Interviewer: What chemical problem does this site pose for a binder?

Designer: It mixes greasy side chains with charges of both signs, spread over helices and loops, so a binder must cover the nonpolar parts without stranding polar groups. The target is a rhodanese-like domain-containing protein from Clostridium. All structures and binding effects here are computed, not measured.

Interviewer: The target sequence is: MLSLKNLELNEVCELIKSEKDLFILDVRTKEEFEESHIKGAYSLPLAKLAISDDDIIEYEDKPVLVYCEKGFRSVQASEILENNGFSDLYHLEGGFSKFKNYRNSSELIEK

The starting design, a 66-residue minibinder, is: EEEDEDEDEKEEFLKKLKKIAKHKNYAELKELAEILEKNDLSSKKIKLFYKIARAIIKDYVEDEEN

The predicted pose of the binder on its target:
Amino acid sequence: MLSLKNLELNEVCELIKSEKDLFILDVRTKEEFEESHIKGAYSLPLAKLAISDDDIIEYEDKPVLVYCEKGFRSVQASEILENNGFSDLYHLEGGFSKFKNYRNSSELIEK
Amino acid sequence: EEEDEDEDEKEEFLKKLKKIAKHKNYAELKELAEILEKNDLSSKKIKLFYKIARAIIKDYVEDEEN
């Protein structure tokens, strides 16, 4: 992915710990988000993002980690974000489903 | 006919979404269909929504294949 930095589980954990300005964008449904999500993530479902990014436009110059459950929705989200002017995009390879089962990520997840 | 080409594409896509959402009860696909019904979307945006629907389905179906 030319514009998308696809990160493995350990790389995402390190990014969250090291990047204080990181904006974490969860593009799953609100119901999925409420069940559990990455600590500090902002809930903006993919379908709503496709209509408008007004709620998150202030972060277009920040490092952004975009994720979904399996990694397919978040690729589409990253394309939308890139077209809207976001330039520093990271992607969670394998999605939240793999992240939540990764031993070193347990303290980075909340309900 | 050509003046309604975008509307024909939207109608066909909505039929597919509603069929899948009703049968599978995928809440996210239902929300997508509602957005399409409430908004006057361009042909380009409707095609983007097609890609979004496919991505949603992959996220829900690909659980066992990895």

How do they meet?

Designer: The binder's third helix runs from target Ala50 and Ile51 to the stretch from Glu69 to Arg73. Its second helix adds contacts alongside.

Interviewer: The opening round makes p.Glu28Arg, p.Phe49Leu and p.Lys58Arg in the binder. What happens?

Designer: The trio is computed to be strongly unfavorable, with no reliable pose. Binder Glu28 originally forms a salt bridge with target Arg73, so arginine could turn attraction into repulsion. The changes against target Ala50, Ile51 and Phe72 may also contribute.

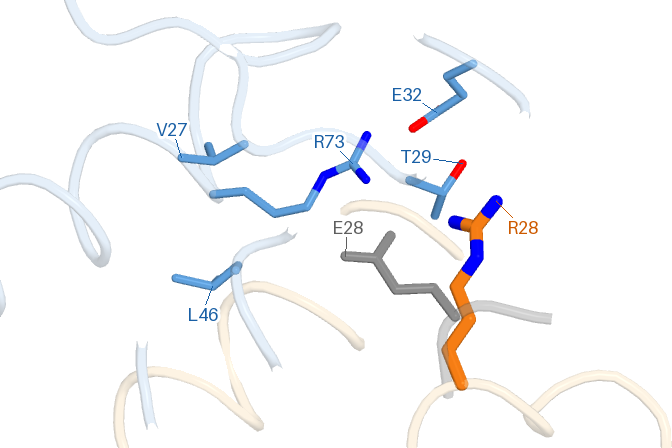
The p.Glu28Arg site with target Thr29, Glu32 and Arg73, showing the old side chain in gray, the new in orange and target residues in blue. Here and below, any dashes link polar atoms that lie close in one sampled model; the discussion ignores those that don't recur across predictions.

Interviewer: What about p.Glu31Gln with p.Ala55Gly?

Designer: That is computed to be unfavorable, and the placement becomes uncertain. Binder Glu31 only grazes target Lys48, whereas Ala55 rests against target Phe72, Arg73 and Gln76. Glycine removes that methyl group and tends to loosen helices, making it the likelier cause.

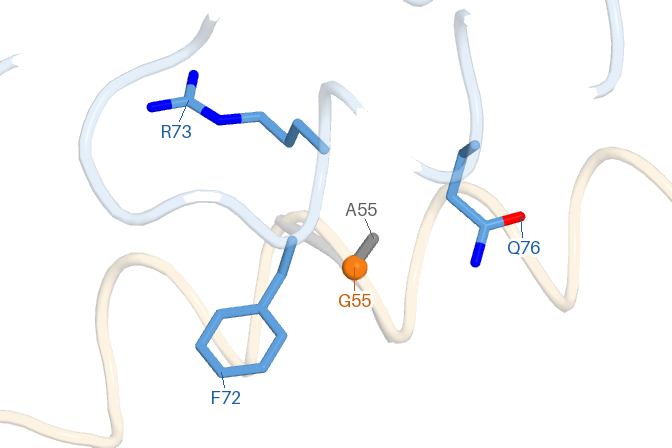
The p.Ala55Gly site beside target Phe72, Arg73 and Gln76.

Interviewer: And p.Phe49Val with p.Lys51Leu?

Designer: These are computed to be unfavorable, without a dependable pose. Binder Phe49 covers target Ala50 and Ile51, while Lys51 brushes target Gln76 and Glu79. Valine suits helices poorly and leucine removes a charge near an acid, so either could matter.

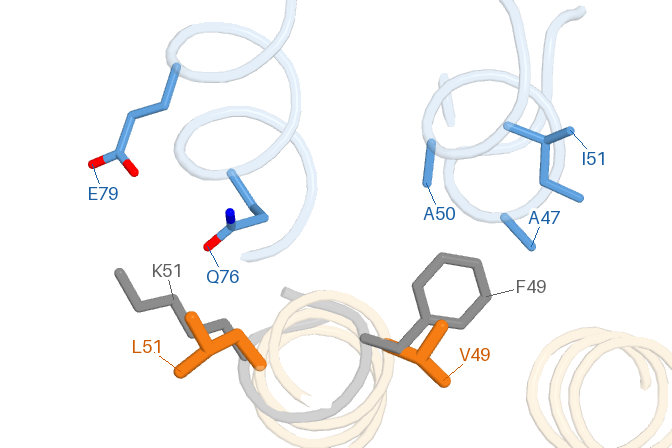
The p.Phe49Val and p.Lys51Leu sites with target Ala50, Ile51, Gln76 and Glu79.

Interviewer: How do p.Asp59Asn and p.Tyr60Phe fare?

Designer: The pair is computed to be unfavorable, with no clear docking. Binder Asp59 hydrogen-bonds to the backbone of target Glu69, Lys70, Phe72 and Arg73, and pairs with the Arg73 charge. Neutral asparagine cannot make that salt bridge, which probably matters more than a hydroxyl lost from the peripheral Tyr60.

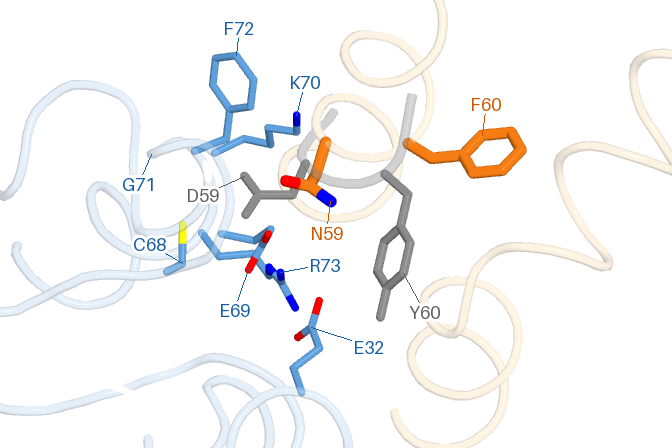
The p.Asp59Asn and p.Tyr60Phe sites near target Glu69 through Arg73.

Interviewer: Next come p.Ile52Val, p.Asp59Glu and p.Asp63Met.

Designer: Together they are computed to be favorable, and become the running best. Binder Glu59 keeps the backbone bonds and salt bridge while also reaching target Cys68. Met63 trades a salt bridge with target Lys70 for packing against Glu69 and Lys70. Val52 still touches target Leu46, though Ala55 loses target Phe72 and Arg73. No single mutation can claim the gain.

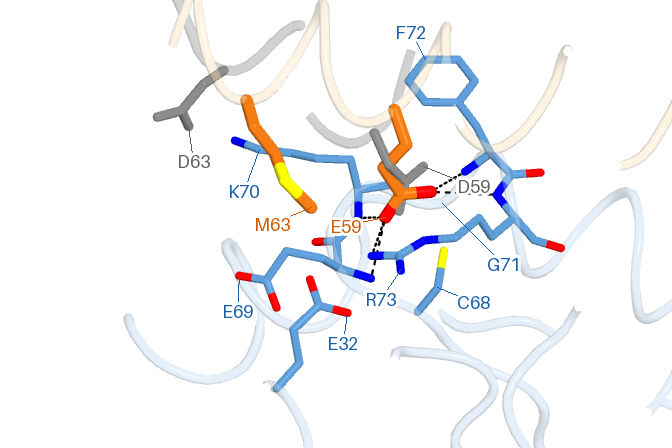
The p.Asp59Glu and p.Asp63Met sites with target Cys68 through Arg73.

Interviewer: From there, what do p.Lys45Ile and p.Val52Ser do?

Designer: They are computed to be strongly unfavorable, leaving no trustworthy pose. Binder Lys45 hydrogen-bonds to the backbone of target Ala50, which an isoleucine side chain cannot do. Serine also puts a hydroxyl where valine offers target Leu46 a nonpolar partner.

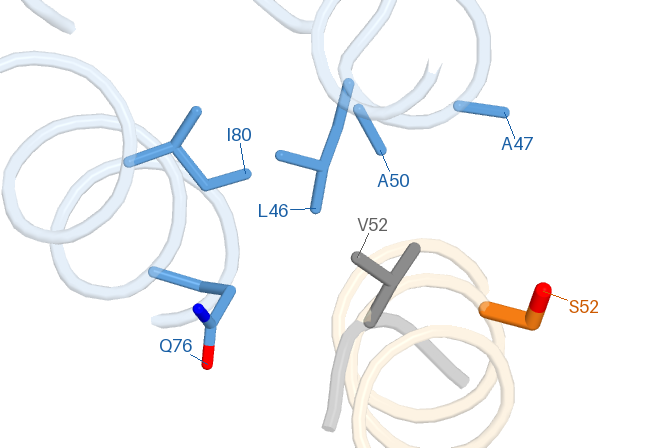
The p.Val52Ser variant laid onto the earlier pose, near target Leu46, Ala47 and Ala50.

Interviewer: Suppose the mutations are p.Leu41Phe and p.Glu59Met.

Designer: The result is computed to be very unfavorable, and the docking is unresolved. Binder Leu41, in a loop, scarcely reaches target Ile51. The likelier loss is at binder position 59, where methionine has roughly glutamate's length but no carboxylate for the target's backbone and Arg73.

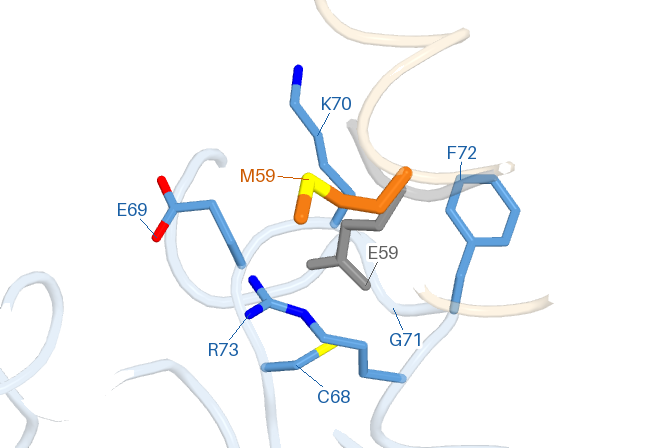
The p.Glu59Met site facing target Cys68 through Arg73.

Interviewer: What if p.Val52Ser comes with p.Glu62Tyr?

Designer: That combination is computed to be unfavorable. Binder Ser52 still meets target Leu46, and Tyr62 adds target Lys70 to the existing Phe72 contact. Small gains appear around target Ala47 and Ile51, while Glu59 loses target Cys68. The contacts alone don't explain the decline.

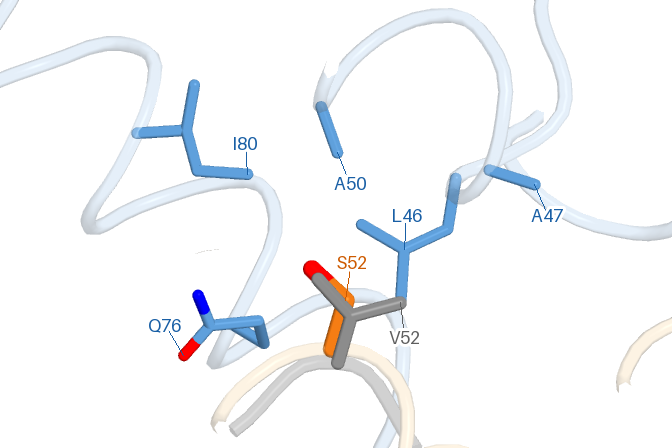
The p.Val52Ser site with target Leu46, Ala50 and Ile80.

Interviewer: How about p.Ile35Tyr, p.Lys45Ile and p.Leu48Gln?

Designer: This set is computed to be strongly unfavorable, and no convincing pose emerges. It alters binder Ile35 against target Ala47 and Ile51, the Lys45 bond to target Ala50, and Leu48 against target Ala50 and Ile80. With size and polarity changing together, the cause is unclear.

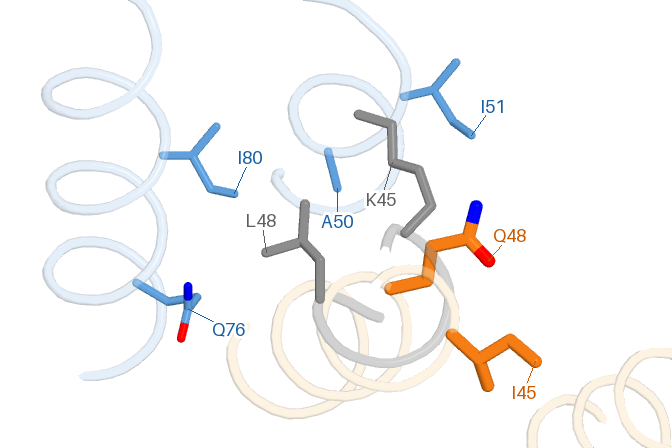
The p.Leu48Gln and p.Lys45Ile sites, laid onto the earlier pose, with target Ala50, Ile51 and Ile80.

Interviewer: And p.Leu48Ile with p.Ala55Tyr?

Designer: The change is computed to be heavily unfavorable, with the binder's position uncertain. Binder Ala55 lies against target Gln76, where a tyrosine ring may not fit. Isoleucine's branching could also disturb the packing on target Ala50 and Ile80.

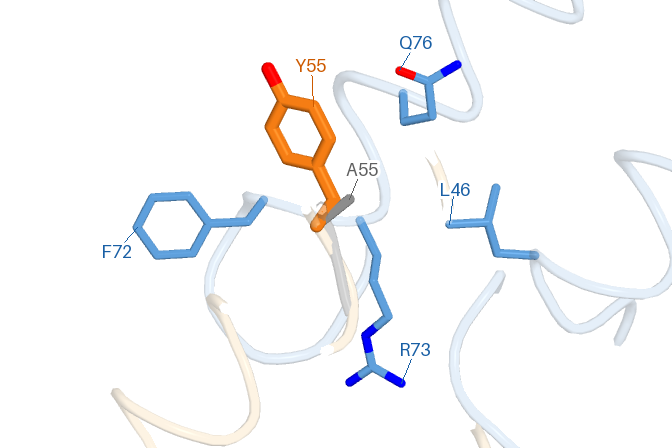
The p.Ala55Tyr site among target Leu46, Phe72, Arg73 and Gln76.

Interviewer: What comes of p.Lys45Val, p.Glu59Tyr and p.Glu62Asp?

Designer: They are computed to be strongly unfavorable and give no reliable complex. The binder gives up the amine near target Ala50 and the carboxylate that pairs with target Arg73, and shortens a side chain touching target Phe72. Losing both polar anchors is a plausible reason.

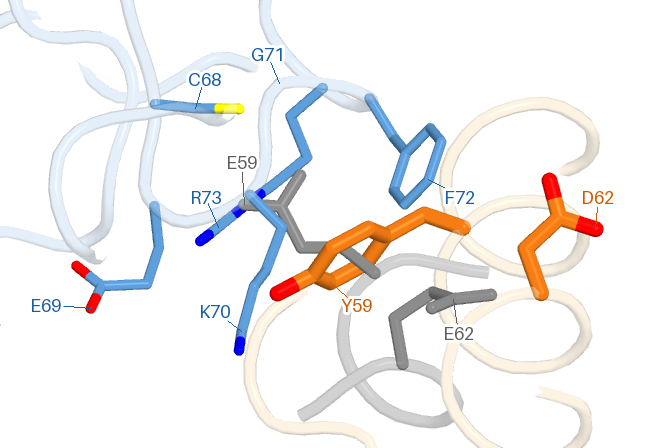
The p.Glu59Tyr and p.Glu62Asp sites beside target Cys68 through Arg73.

Interviewer: Now take p.Leu36Ala with p.Leu48Gln.

Designer: This pair is computed to be favorable and joins the running best. Binder position 36 has no consistent target contact either way, and Gln48 keeps target Ile80 while releasing Ala50. Binder Ile35, Asn39 and Lys51 gain packing against target Lys48, Ile51 and Gln76, respectively, so the helices may settle differently. Glutamine seems acceptable here, pointing to its companions in the earlier trio.

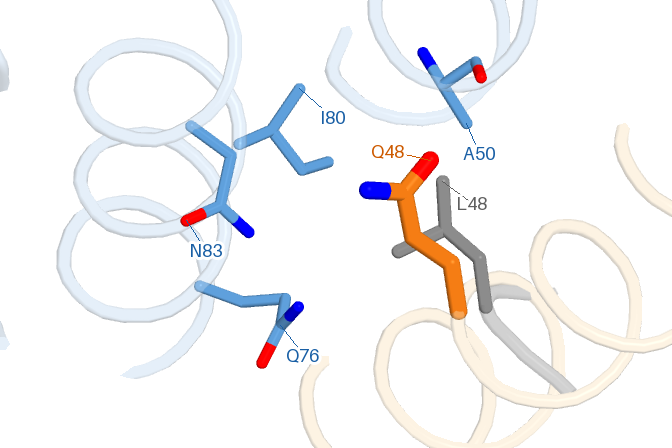
The p.Leu48Gln site with target Ala50, Gln76, Ile80 and Asn83.

Interviewer: On that background, how do p.Val52Ser and p.Glu62Tyr do?

Designer: Again they are computed to be unfavorable. Both binder positions keep their partners, target Leu46 for one and Lys70 and Phe72 for the other. Lys45 shifts its backbone bond from target Ala50 to Ile51, Gln48 bonds to Ala50 instead, and Glu59 loses target Cys68. Serine may touch the leucine without burying it as well.

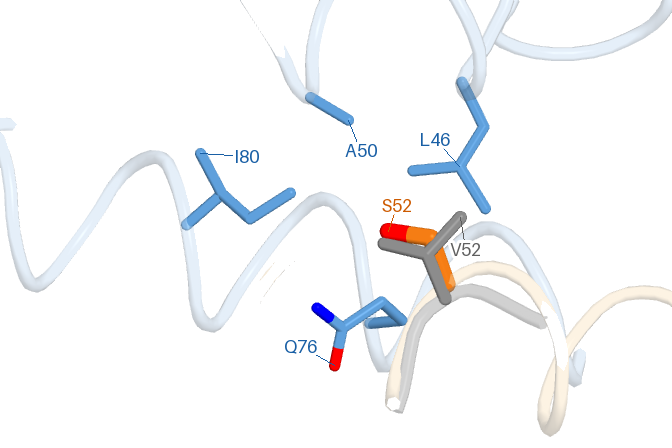
The p.Val52Ser site near target Leu46, Ala50, Gln76 and Ile80.

Interviewer: What about p.Lys51Arg, p.Lys58Ser and p.Glu59Lys?

Designer: These are computed to be strongly unfavorable. Binder Lys59 finds a salt bridge with target Glu32, but loses the backbone bonds and sits near the like-charged target Arg73, while Met63 loses target Glu69 and Lys70. Arg51 keeps a salt bridge with target Glu79 but drops Gln76, and Ser58 still touches target Phe72. The charge reversal looks chiefly responsible.

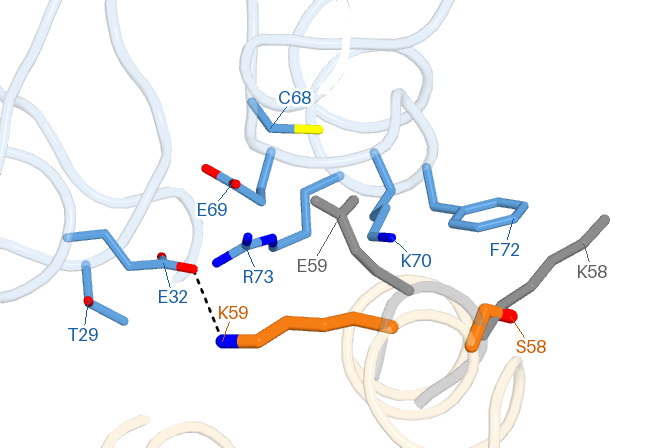
The p.Glu59Lys and p.Lys58Ser sites with target Glu32, Lys70, Phe72 and Arg73.

Interviewer: And p.Phe49Leu with p.Glu59Arg?

Designer: That is computed to be very unfavorable, with no settled pose. The binder loses a ring over target Ala50 and Ile51. Probably more important, arginine brings a positive hydrogen-bond donor to target backbone groups and an Arg73 that suit a negative acceptor.

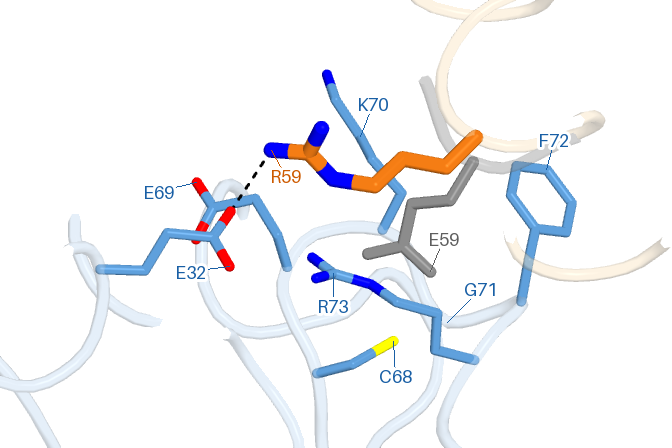
The p.Glu59Arg site with target Glu32 and Cys68 through Arg73.

Interviewer: How do p.Gln48Met and p.Ala55Leu turn out?

Designer: The two are computed to be strongly unfavorable, and the docking is doubtful. Methionine seems a reasonable neighbor for target Ile80, given that leucine sits there in the starting binder. I therefore suspect Leu55 of crowding target Gln76, as tyrosine may.

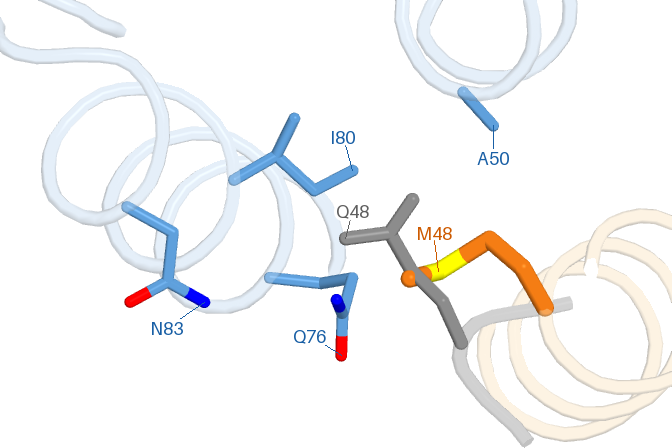
The p.Gln48Met site near target Ala50, Gln76, Ile80 and Asn83.

Interviewer: What happens with p.His23Glu and p.Glu62Tyr?

Designer: They are computed to be favorable, and both enter the running best. Binder position 23, in the first helix, makes no lasting target contact. Tyr62 touches target Lys70 and Phe72 just as glutamate does, though a ring may cover them better. The credit can't be divided, but this implicates serine in the earlier tyrosine pairings.

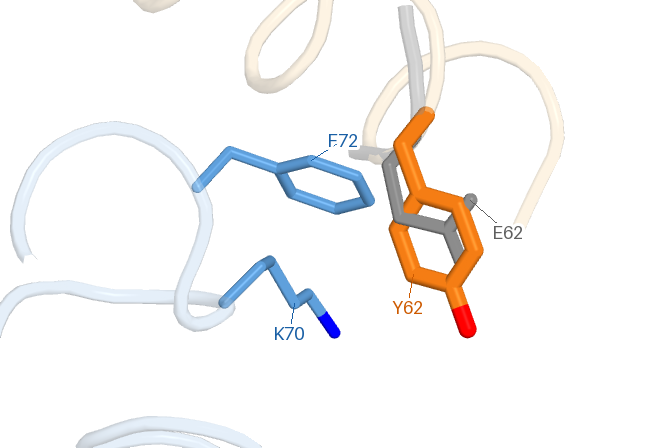
The p.Glu62Tyr site against target Lys70 and Phe72.

Interviewer: And p.Ile35Tyr with p.Val52Ser?

Designer: This is computed to be strongly unfavorable. Binder Tyr35 keeps target Ile51 but loses Ala47 and Lys48, and binder Glu31 and Leu32 also leave Ala47. The ring may push the second helix away, while Ser52 again offers target Leu46 a small polar partner.

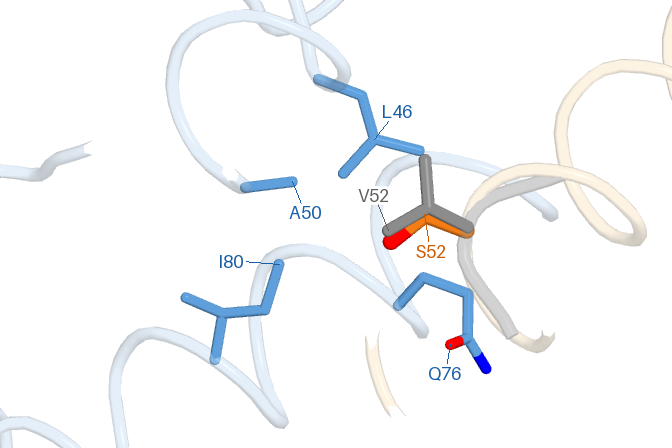
The p.Val52Ser site alongside target Leu46, Ala50 and Ile80.

Interviewer: What do p.Lys30Tyr and p.Phe49Ala do?

Designer: They are computed to be roughly neutral, so the running best stands. Binder position 30 stays off the interface, and Ala49 only skims target Ile51. Binder Leu41 and Val52 pick up target Ile51 and Ala50, respectively, perhaps compensating, and the Lys45 bond moves to Ile51. The ring thus looks dispensable, so its loss alone probably doesn't explain the earlier declines.

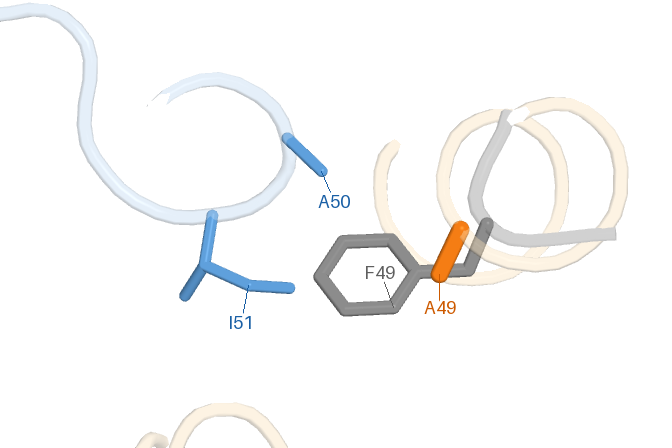
The p.Phe49Ala site beside target Ala50 and Ile51.

Interviewer: Which design comes out best overall?

Designer: The one carrying p.His23Glu, p.Leu36Ala, p.Leu48Gln, p.Ile52Val, p.Asp59Glu, p.Glu62Tyr and p.Asp63Met. It is computed to be far more favorable than the start, with a confidently predicted interface.

Its sequence is: EEEDEDEDEKEEFLKKLKKIAKEKNYAELKELAEIAEKNDLSSKKIKQFYKVARAIIKEYVYMEEN

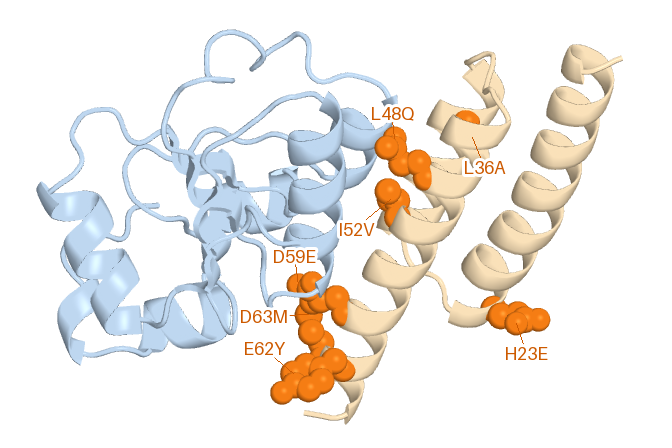
The whole final complex, with the target pale blue, the binder pale orange and side chains that differ from the start as orange spheres.

Interviewer: So what does this target want from a binder?

Designer: Above all, the predictions favor an acid at binder position 59, bonding to the target backbone around Glu69 to Arg73 and pairing with Arg73. They favor alanine at 55 against target Gln76, and nonpolar side chains of moderate size at 52 and 35, against target Leu46 and the Ala47 to Ile51 patch. Binder Tyr62 and Met63 suit the surface around target Lys70, while 48 accepts glutamine and 49 can shrink. The best design also keeps binder Glu28 with target Arg73, Lys51 with target Glu79, and Lys45 with the target Ala50 backbone.

Since the mutations always come in groups, each preference is an inference. With that caution, the predictions argue against neutral or positive residues at binder position 59, glycine or bulk at 55, serine at 52, tyrosine at 35 and branched nonpolar residues at 45.